A minibinder at the strands of a Bacillota glyoxalase-family protein

The starting design was a helical minibinder of 66 residues, set against the strands of a glyoxalase/fosfomycin resistance/dioxygenase domain-containing protein from Bacillota. All structures and binding effects described here were inferred by computation, and none was observed experimentally.

Target sequence: MKKLGFTYIFTDNIEKMKWFYGELLGLELIWDEDEDIAFKISDHQLSIQYHKDFRKPAPDYAIQPGWQGGRAPRTSWSIDFDAVSFKETVSLMLNQEIKSFFNEPQWKGYWSFPVLDPMNNTIEITCSDSDFHSPDNQDAFNESKL

Starting design: MSELERLIEELFELADDEVDTRILMYPIGRMQYKISKTKDPEERERLRERLKKALRKYIERKKAKR

Predicted structure:
Amino acid sequence: MKKLGFTYIFTDNIEKMKWFYGELLGLELIWDEDEDIAFKISDHQLSIQYHKDFRKPAPDYAIQPGWQGGRAPRTSWSIDFDAVSFKETVSLMLNQEIKSFFNEPQWKGYWSFPVLDPMNNTIEITCSDSDFHSPDNQDAFNESKL
Amino acid sequence: MSELERLIEELFELADDEVDTRILMYPIGRMQYKISKTKDPEERERLRERLKKALRKYIERKKAKR
């Protein structure tokens, strides 16, 4: 068996990253050390390490062939949510004016809302739940924000 | 057995399952390795105290859920 073990990202602001991934995205903070924190995402670890000299890159979205994204030659990833969590999180992000590529979720064979985290990493907030599987459901999705 | 070793053992006894155990091994292992490579006794002790602090925080959180 093979599994993706962890992803490392770096920050000069551990508390802002804790807020974004923990409170805003609702991920479980499983390890909380002064300079090295980790979130559990199913069986994957998102590890965030403090480096005082790490420079935040310019706010640009990573290149993505599937959605004609930004121009940054950087890695991006998705975090997949169930439908209820997806709607709640997207609504919260819009209310908090999180930098987003679109001003609402887009159907691209799955629901997608690409954003920038506090270090300008491109994160695609996605929902692949079969209940939201077609363009005909765009208006229904927007109306059922409960 | 040192306090650090006791805290590590207690943490892994409190971990919910094998997924949590595997995930926690990474940051704990990284810090233990860093401690083992640190020659300055004061810096090494500072690293041990940081690790103990994080271990106690996890243990207290798990006990509070009971």

Below, binder residues are spelled out, while target residues take three-letter names. The binder's second and third helices gathered nonpolar side chains around the target's Ile30 and Trp31. Basic side chains faced the acidic stretch from Asp32 to Asp36, and the second helix also reached Phe6, Tyr8, Lys40 and Gln45. This design was the first baseline, the best so far, on which the next step was built.

The first step changed arginine 22 to glutamine, tyrosine 26 to glutamine and proline 27 to glycine. The arginine had hydrogen-bonded to the Asp43 backbone near Lys3, the tyrosine had touched Phe6, and the proline Trp31. By the model, the variant was more likely to bind, and it became the baseline. Glutamine 26 kept Phe6 and bonded to Gln45, while the other two made little contact. Relief of repulsion from Lys3 or removal of a mid-helix proline may have helped, but neither was isolated.

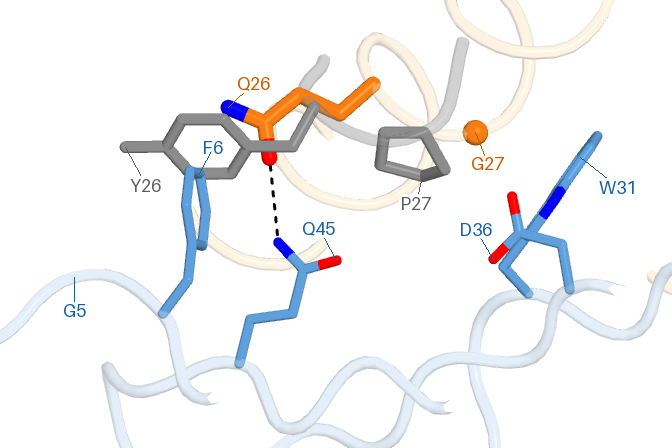
Tyrosine 26 to glutamine and proline 27 to glycine near Phe6, Trp31 and Gln45, with old side chains gray, new ones orange and target residues blue. Only one of the repeated predictions is pictured each time, with dashes for its possible hydrogen bonds; some don't hold up in repeat predictions, and the text doesn't count them.

Next came glutamine 22 to phenylalanine, leucine 55 to isoleucine and arginine 61 to leucine. The glutamine had lacked a steady partner, the leucine had touched Trp31, and the arginine had bonded to the backbone of Leu29 and Ile30. Predicted binding hardly moved, so the baseline stayed. Isoleucine kept Trp31, and new packing of phenylalanine against Phe6 perhaps offset the lost hydrogen bonds.

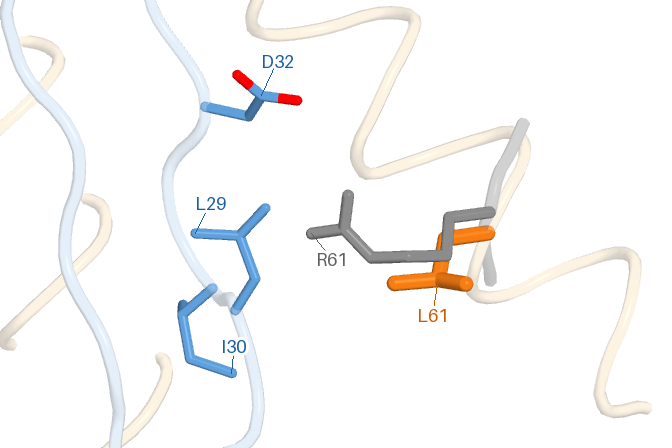
Arginine 61 to leucine beside Leu29, Ile30 and Asp32.

The third step took glutamate 13 to arginine, away from the contacts, and arginine 30 to lysine, at a salt bridge with Asp36. The model found binding about as likely, and neither was kept. Lysine preserved the charge pair and added a hydrogen bond to Tyr8.

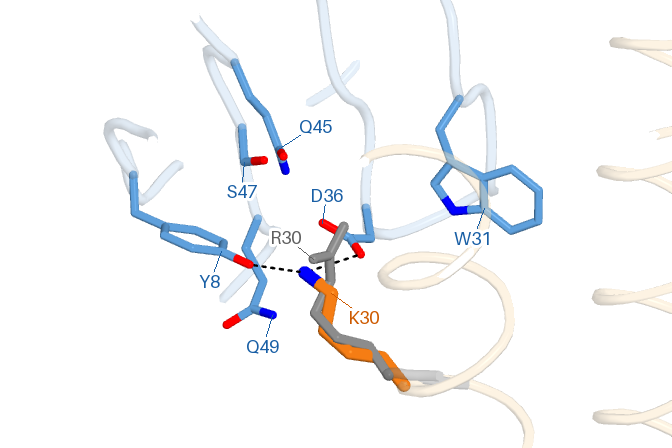
Arginine 30 to lysine near Tyr8 and Asp36.

Valine 19 to alanine, arginine 50 to lysine and leucine 51 to valine shortened side chains that had met Lys40 and Asp43, Glu33 and Glu35, and Trp31, respectively. The computed outlook matched the baseline, which stood. Packing on Trp31 thinned, but lysine 50 paired with Glu33 and Asp34, and new salt bridges to Glu28 may have compensated.

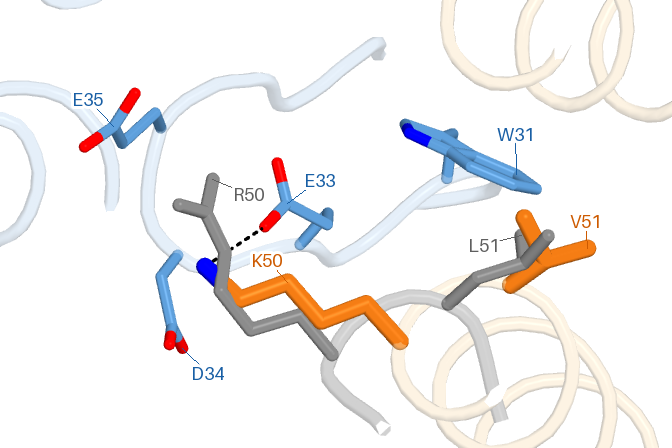
Arginine 50 to lysine and leucine 51 to valine near Trp31 and Glu33 to Glu35.

The fifth step changed valine 19 to histidine, beside Lys40 and Asp43, and glutamine 26 to threonine, beside Phe6 and Gln45. Neither more nor less likely to bind by the model, the variant was set aside. Histidine additionally reached His44 and the Ser42 backbone, while threonine lost the Gln45 bond, possibly an even trade.

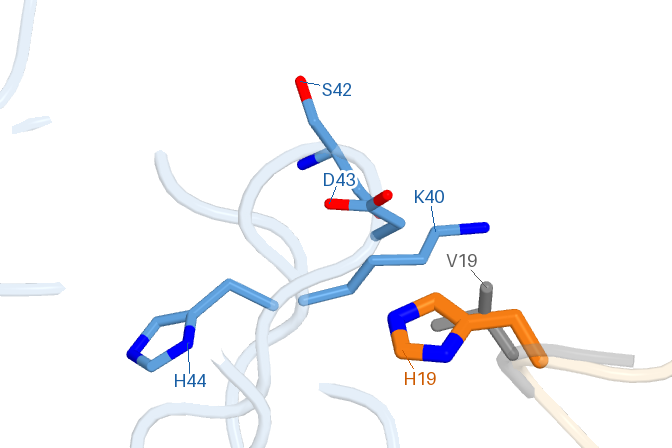
Valine 19 to histidine among Lys40, Ser42, Asp43 and His44.

Isoleucine 23 to lysine and leucine 55 to aspartate followed. The isoleucine had rested against Ile30, Lys40 and Gln45, the leucine against Trp31. Binding became far less likely in the model, which could not place the binder reliably. The cost of burying charges in a nonpolar patch was a plausible cause.

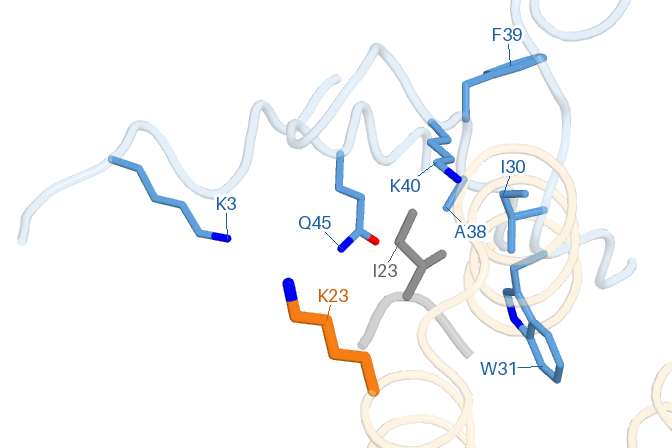
Isoleucine 23 to lysine, laid onto the earlier pose, near Ile30, Lys40 and Gln45.

The seventh step combined arginine 30 to leucine, at the Asp36 salt bridge, with alanine 54 to arginine, against Trp31 and Glu33. The model rated this pair far less likely to bind. Although arginine 54 paired with Glu33, it no longer touched Trp31, and the bridges from position 30 to Asp36 and aspartate 20 to Lys40 vanished. Lost charge pairing or crowding could have been responsible.

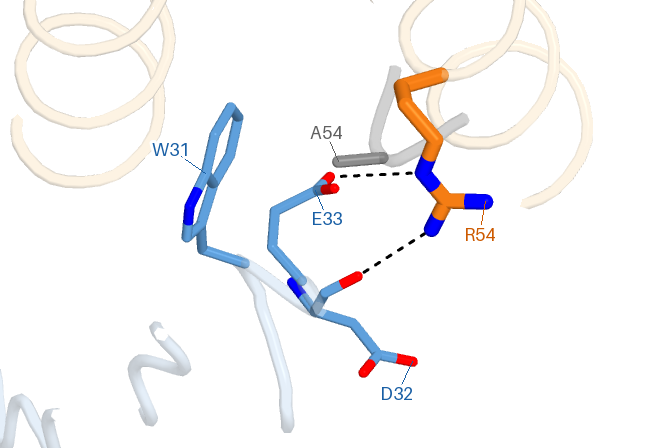
Alanine 54 to arginine beside Trp31, Asp32 and Glu33.

Leucine 24 to valine, alanine 54 to tyrosine and leucine 55 to tyrosine then altered three neighbors of Trp31. The predicted chance of binding fell steeply, and no dependable arrangement emerged. Two added rings probably overfilled the space around the tryptophan, though the shorter valine may have contributed.

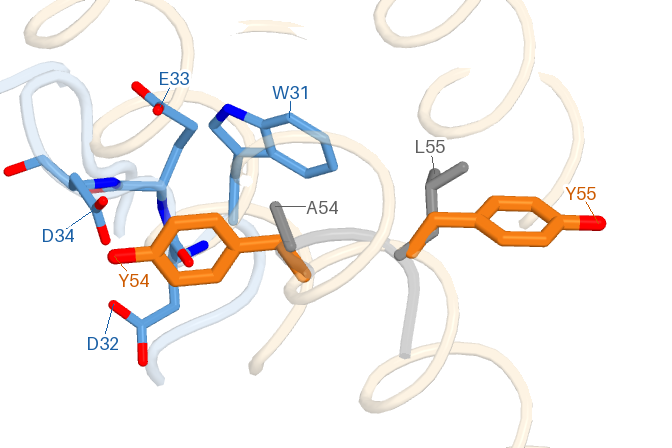
Alanine 54 and leucine 55 to tyrosine, laid onto the earlier pose, near Trp31 to Asp34.

The ninth step changed glutamine 26 to valine, arginine 50 to histidine and leucine 51 to glutamate. Their partners had been Phe6 and Gln45, Glu33 and Glu35, and Trp31, respectively. This variant was much less likely to bind, by the model. Valine and glutamate found no steady partners, and histidine only grazed Glu33. Losing a positive charge and adding a negative one presumably suited the acidic stretch poorly.

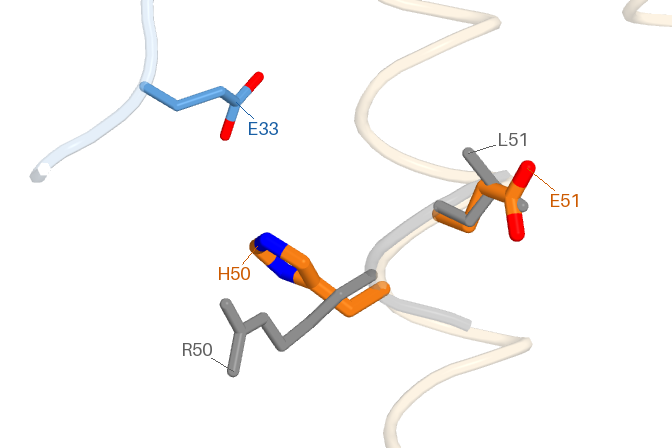
Arginine 50 to histidine and leucine 51 to glutamate near Glu33, with the old binder laid onto the new pose.

Aspartate 20 to tyrosine and isoleucine 23 to tyrosine replaced a salt-bridge partner of Lys40 and a side chain lying on Ile30, Lys40 and Gln45. Modelled binding was far less likely, and the binder's placement uncertain. The rings may have been too bulky to let the helix settle against the strands.

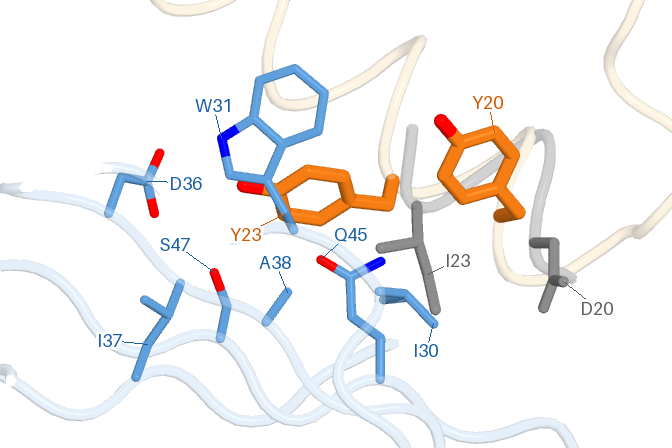
Aspartate 20 and isoleucine 23 to tyrosine near Ile30, Trp31 and Gln45.

In the eleventh step, leucine 24 to glutamine altered a contact with Ile30 and Trp31, and arginine 50 to tyrosine one with Glu33 and Glu35. The model gave a much lower chance of binding and no trustworthy pose. A polar amide at the nonpolar patch and a neutral ring among the acids could each have hurt.

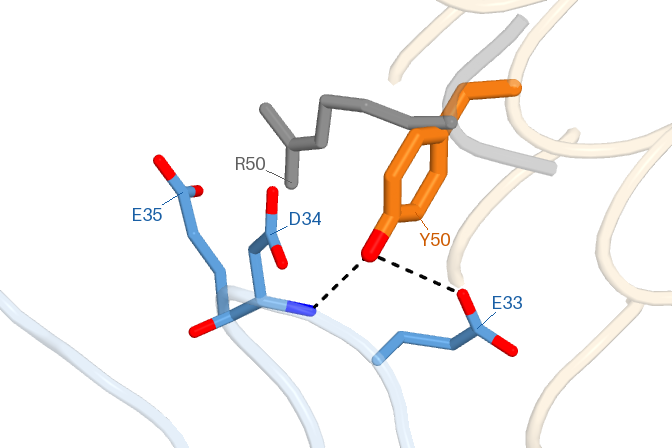
Arginine 50 to tyrosine facing Glu33, Asp34 and Glu35.

Methionine 1 to glutamate came with two reversions, glutamine 22 to arginine and glutamine 26 to tyrosine. Only glutamine 26 had held steady contacts, with Phe6 and Gln45. The prediction was essentially unchanged, leaving the first step's design as the baseline. Arginine regained the Asp43 backbone and tyrosine lay against Phe6, suggesting that both positions had workable alternatives.

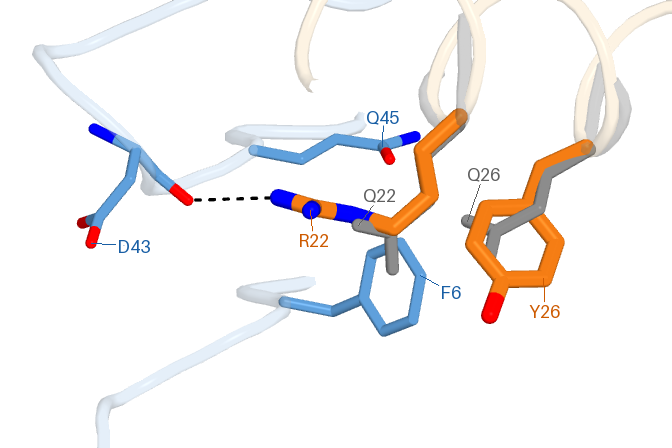
Glutamine 22 to arginine and glutamine 26 to tyrosine near Phe6, Asp43 and Gln45.

The thirteenth step paired leucine 11 to alanine, which had no steady target contact, with arginine 30 to lysine, opposite Asp36. The model judged binding more likely, and both substitutions entered the baseline. Lysine engaged Asp36 and Tyr8, glutamine 22 bonded to the Gly5 backbone, and aspartates 16 and 20 no longer sat close to Glu28. Since the same lysine had brought no gain in the third step, alanine 11 may have helped indirectly, though it was never tried alone.

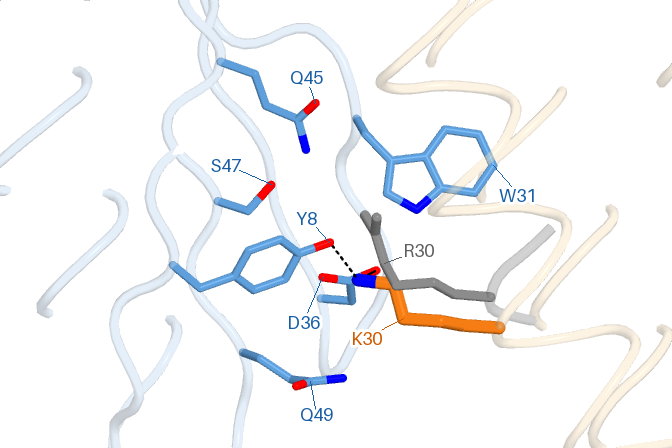
Arginine 30 to lysine with Tyr8, Trp31 and Asp36.

On this baseline, aspartate 20 to leucine and leucine 24 to tyrosine changed partners of Lys40 and Trp31, respectively. The result was far less likely to bind in the model. Both new side chains reached Ile30 and tyrosine kept Trp31, but isoleucine 23 lost Trp31, and Lys40 lost its bridges to positions 17 and 20. The larger ring may have displaced its neighbors.

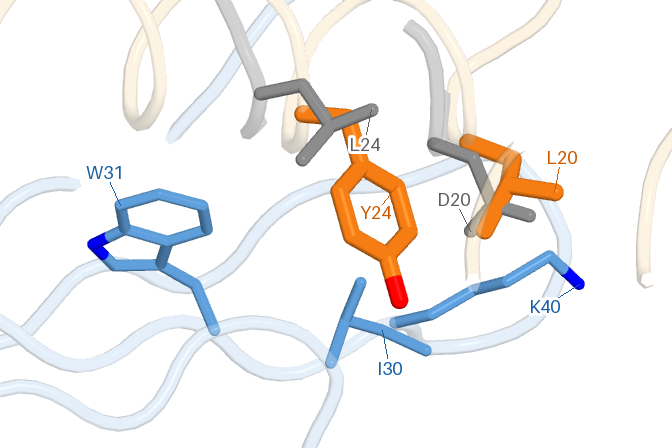
Aspartate 20 to leucine and leucine 24 to tyrosine near Ile30, Trp31 and Lys40.

The fifteenth step returned glutamine 22 to arginine, glutamine 26 to tyrosine and glycine 27 to proline. The glutamines had bonded to Gly5 and Tyr8, respectively, and both to Gln45, while glycine had brushed Trp31 and Asp36. Computed binding stayed level, and the baseline held. Arginine kept the bonds at position 22, tyrosine made only glancing contacts, and proline met Trp31. The contacts did not explain why undoing the first step now cost so little.

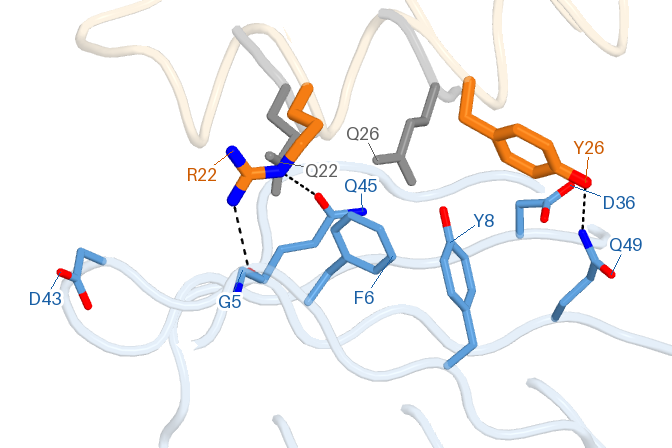
Glutamine 22 to arginine and glutamine 26 to tyrosine near Gly5, Tyr8 and Gln45.

Aspartate 20 to histidine and methionine 31 to leucine replaced partners of Lys40 and Glu33. Binding was about equally likely by the model, and neither was retained. Histidine traded the salt bridge for contact with Ile30, and leucine kept Glu33. That bridge thus seemed dispensable, pointing toward tyrosine 24 as the trouble in the fourteenth step.

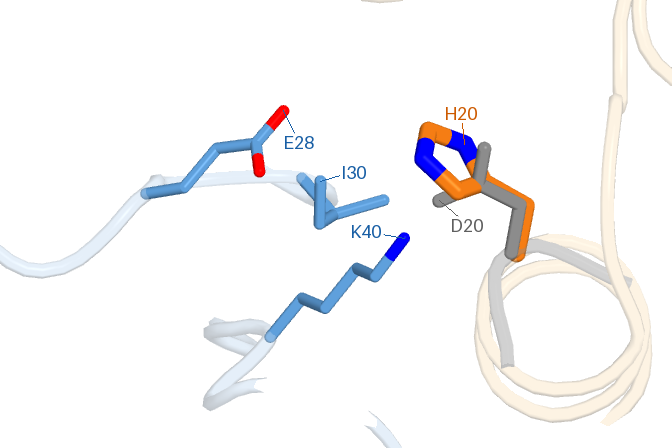
Aspartate 20 to histidine near Glu28, Ile30 and Lys40.

The seventeenth step changed isoleucine 23 to phenylalanine, leucine 24 to phenylalanine and lysine 30 to glutamate. The first two had shared Trp31, and the lysine had engaged Tyr8 and Asp36. The modelled likelihood of binding dropped sharply. Neither ring packed well against Trp31, and glutamate, while keeping Tyr8, brought a negative charge beside Asp36. Poor fit and repulsion may both have mattered.

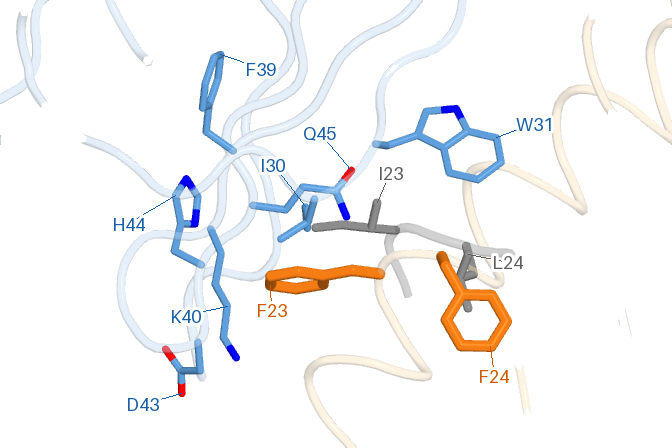
Isoleucine 23 and leucine 24 to phenylalanine near Ile30, Trp31, Lys40 and Gln45.

Glutamine 22 to proline and glutamine 26 to tyrosine replaced the amides bonded to Gly5, Tyr8 and Gln45. By the model, this design was less likely to bind. Those bonds disappeared, and tyrosine rested on Phe6. Because tyrosine had been tolerated alongside arginine 22, the likelier cause was proline, which cannot donate hydrogen bonds and can distort a helix.

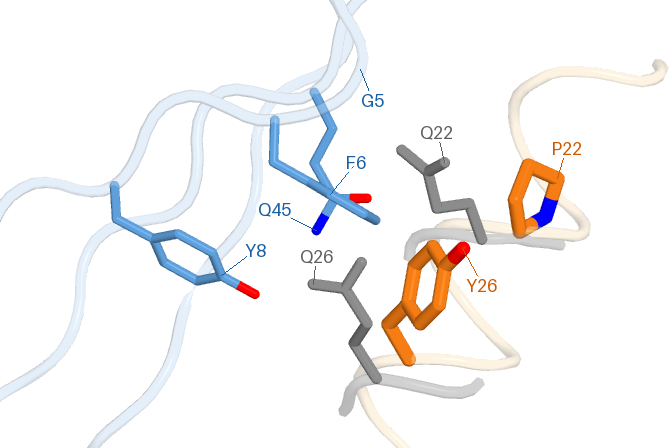
Glutamine 22 to proline and glutamine 26 to tyrosine near Gly5, Phe6, Tyr8 and Gln45.

The nineteenth step combined aspartate 16 to proline, at a loop position without steady contacts, with aspartate 20 to histidine and methionine 31 to leucine, opposite Lys40 and Glu33. The model saw no appreciable change. Histidine again met Ile30 and leucine Glu33, so the loop apparently accommodated proline.

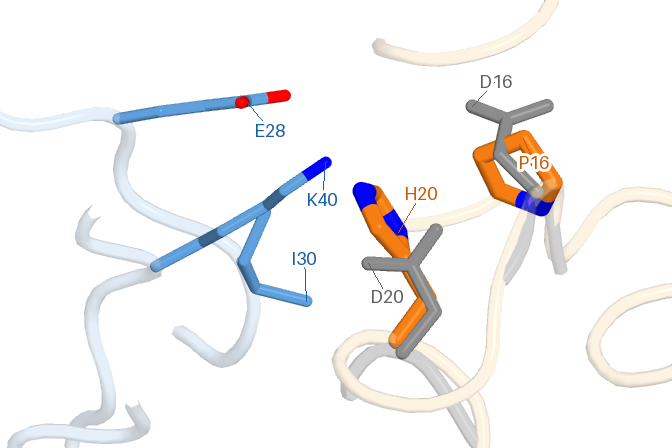
Aspartate 16 to proline and aspartate 20 to histidine, with Glu28, Ile30 and Lys40.

The best design overall was that of the thirteenth step, predicted more likely to bind than the start, with a confidently modelled interface. It carried leucine 11 to alanine, arginine 22 to glutamine, tyrosine 26 to glutamine, proline 27 to glycine and arginine 30 to lysine.

Final design: MSELERLIEEAFELADDEVDTQILMQGIGKMQYKISKTKDPEERERLRERLKKALRKYIERKKAKR

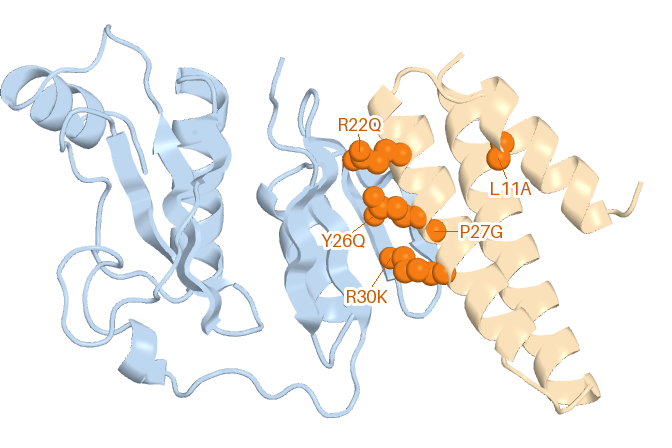
The final complex, with the target pale blue, the binder pale orange and side chains differing from the start as orange spheres.

Against this target, the predictions favored a close, largely aliphatic fit around Ile30 and Trp31, supplied by isoleucine 23, leucines 24, 51 and 55 and the small alanine 54, with tyrosine 58 alongside. They also favored lysine or arginine at binder positions 30 and 50, facing the acids from Glu33 to Asp36. At the edge, glutamines 22 and 26 offered hydrogen bonds to Gly5, Tyr8 and Gln45, although these positions, like 19, 20 and 31, accepted alternatives. The features to avoid, inferred from substitutions made in groups, were aromatic, polar or charged replacements in the aliphatic cluster, loss of positive charge opposite the acidic stretch, and proline at binder position 22.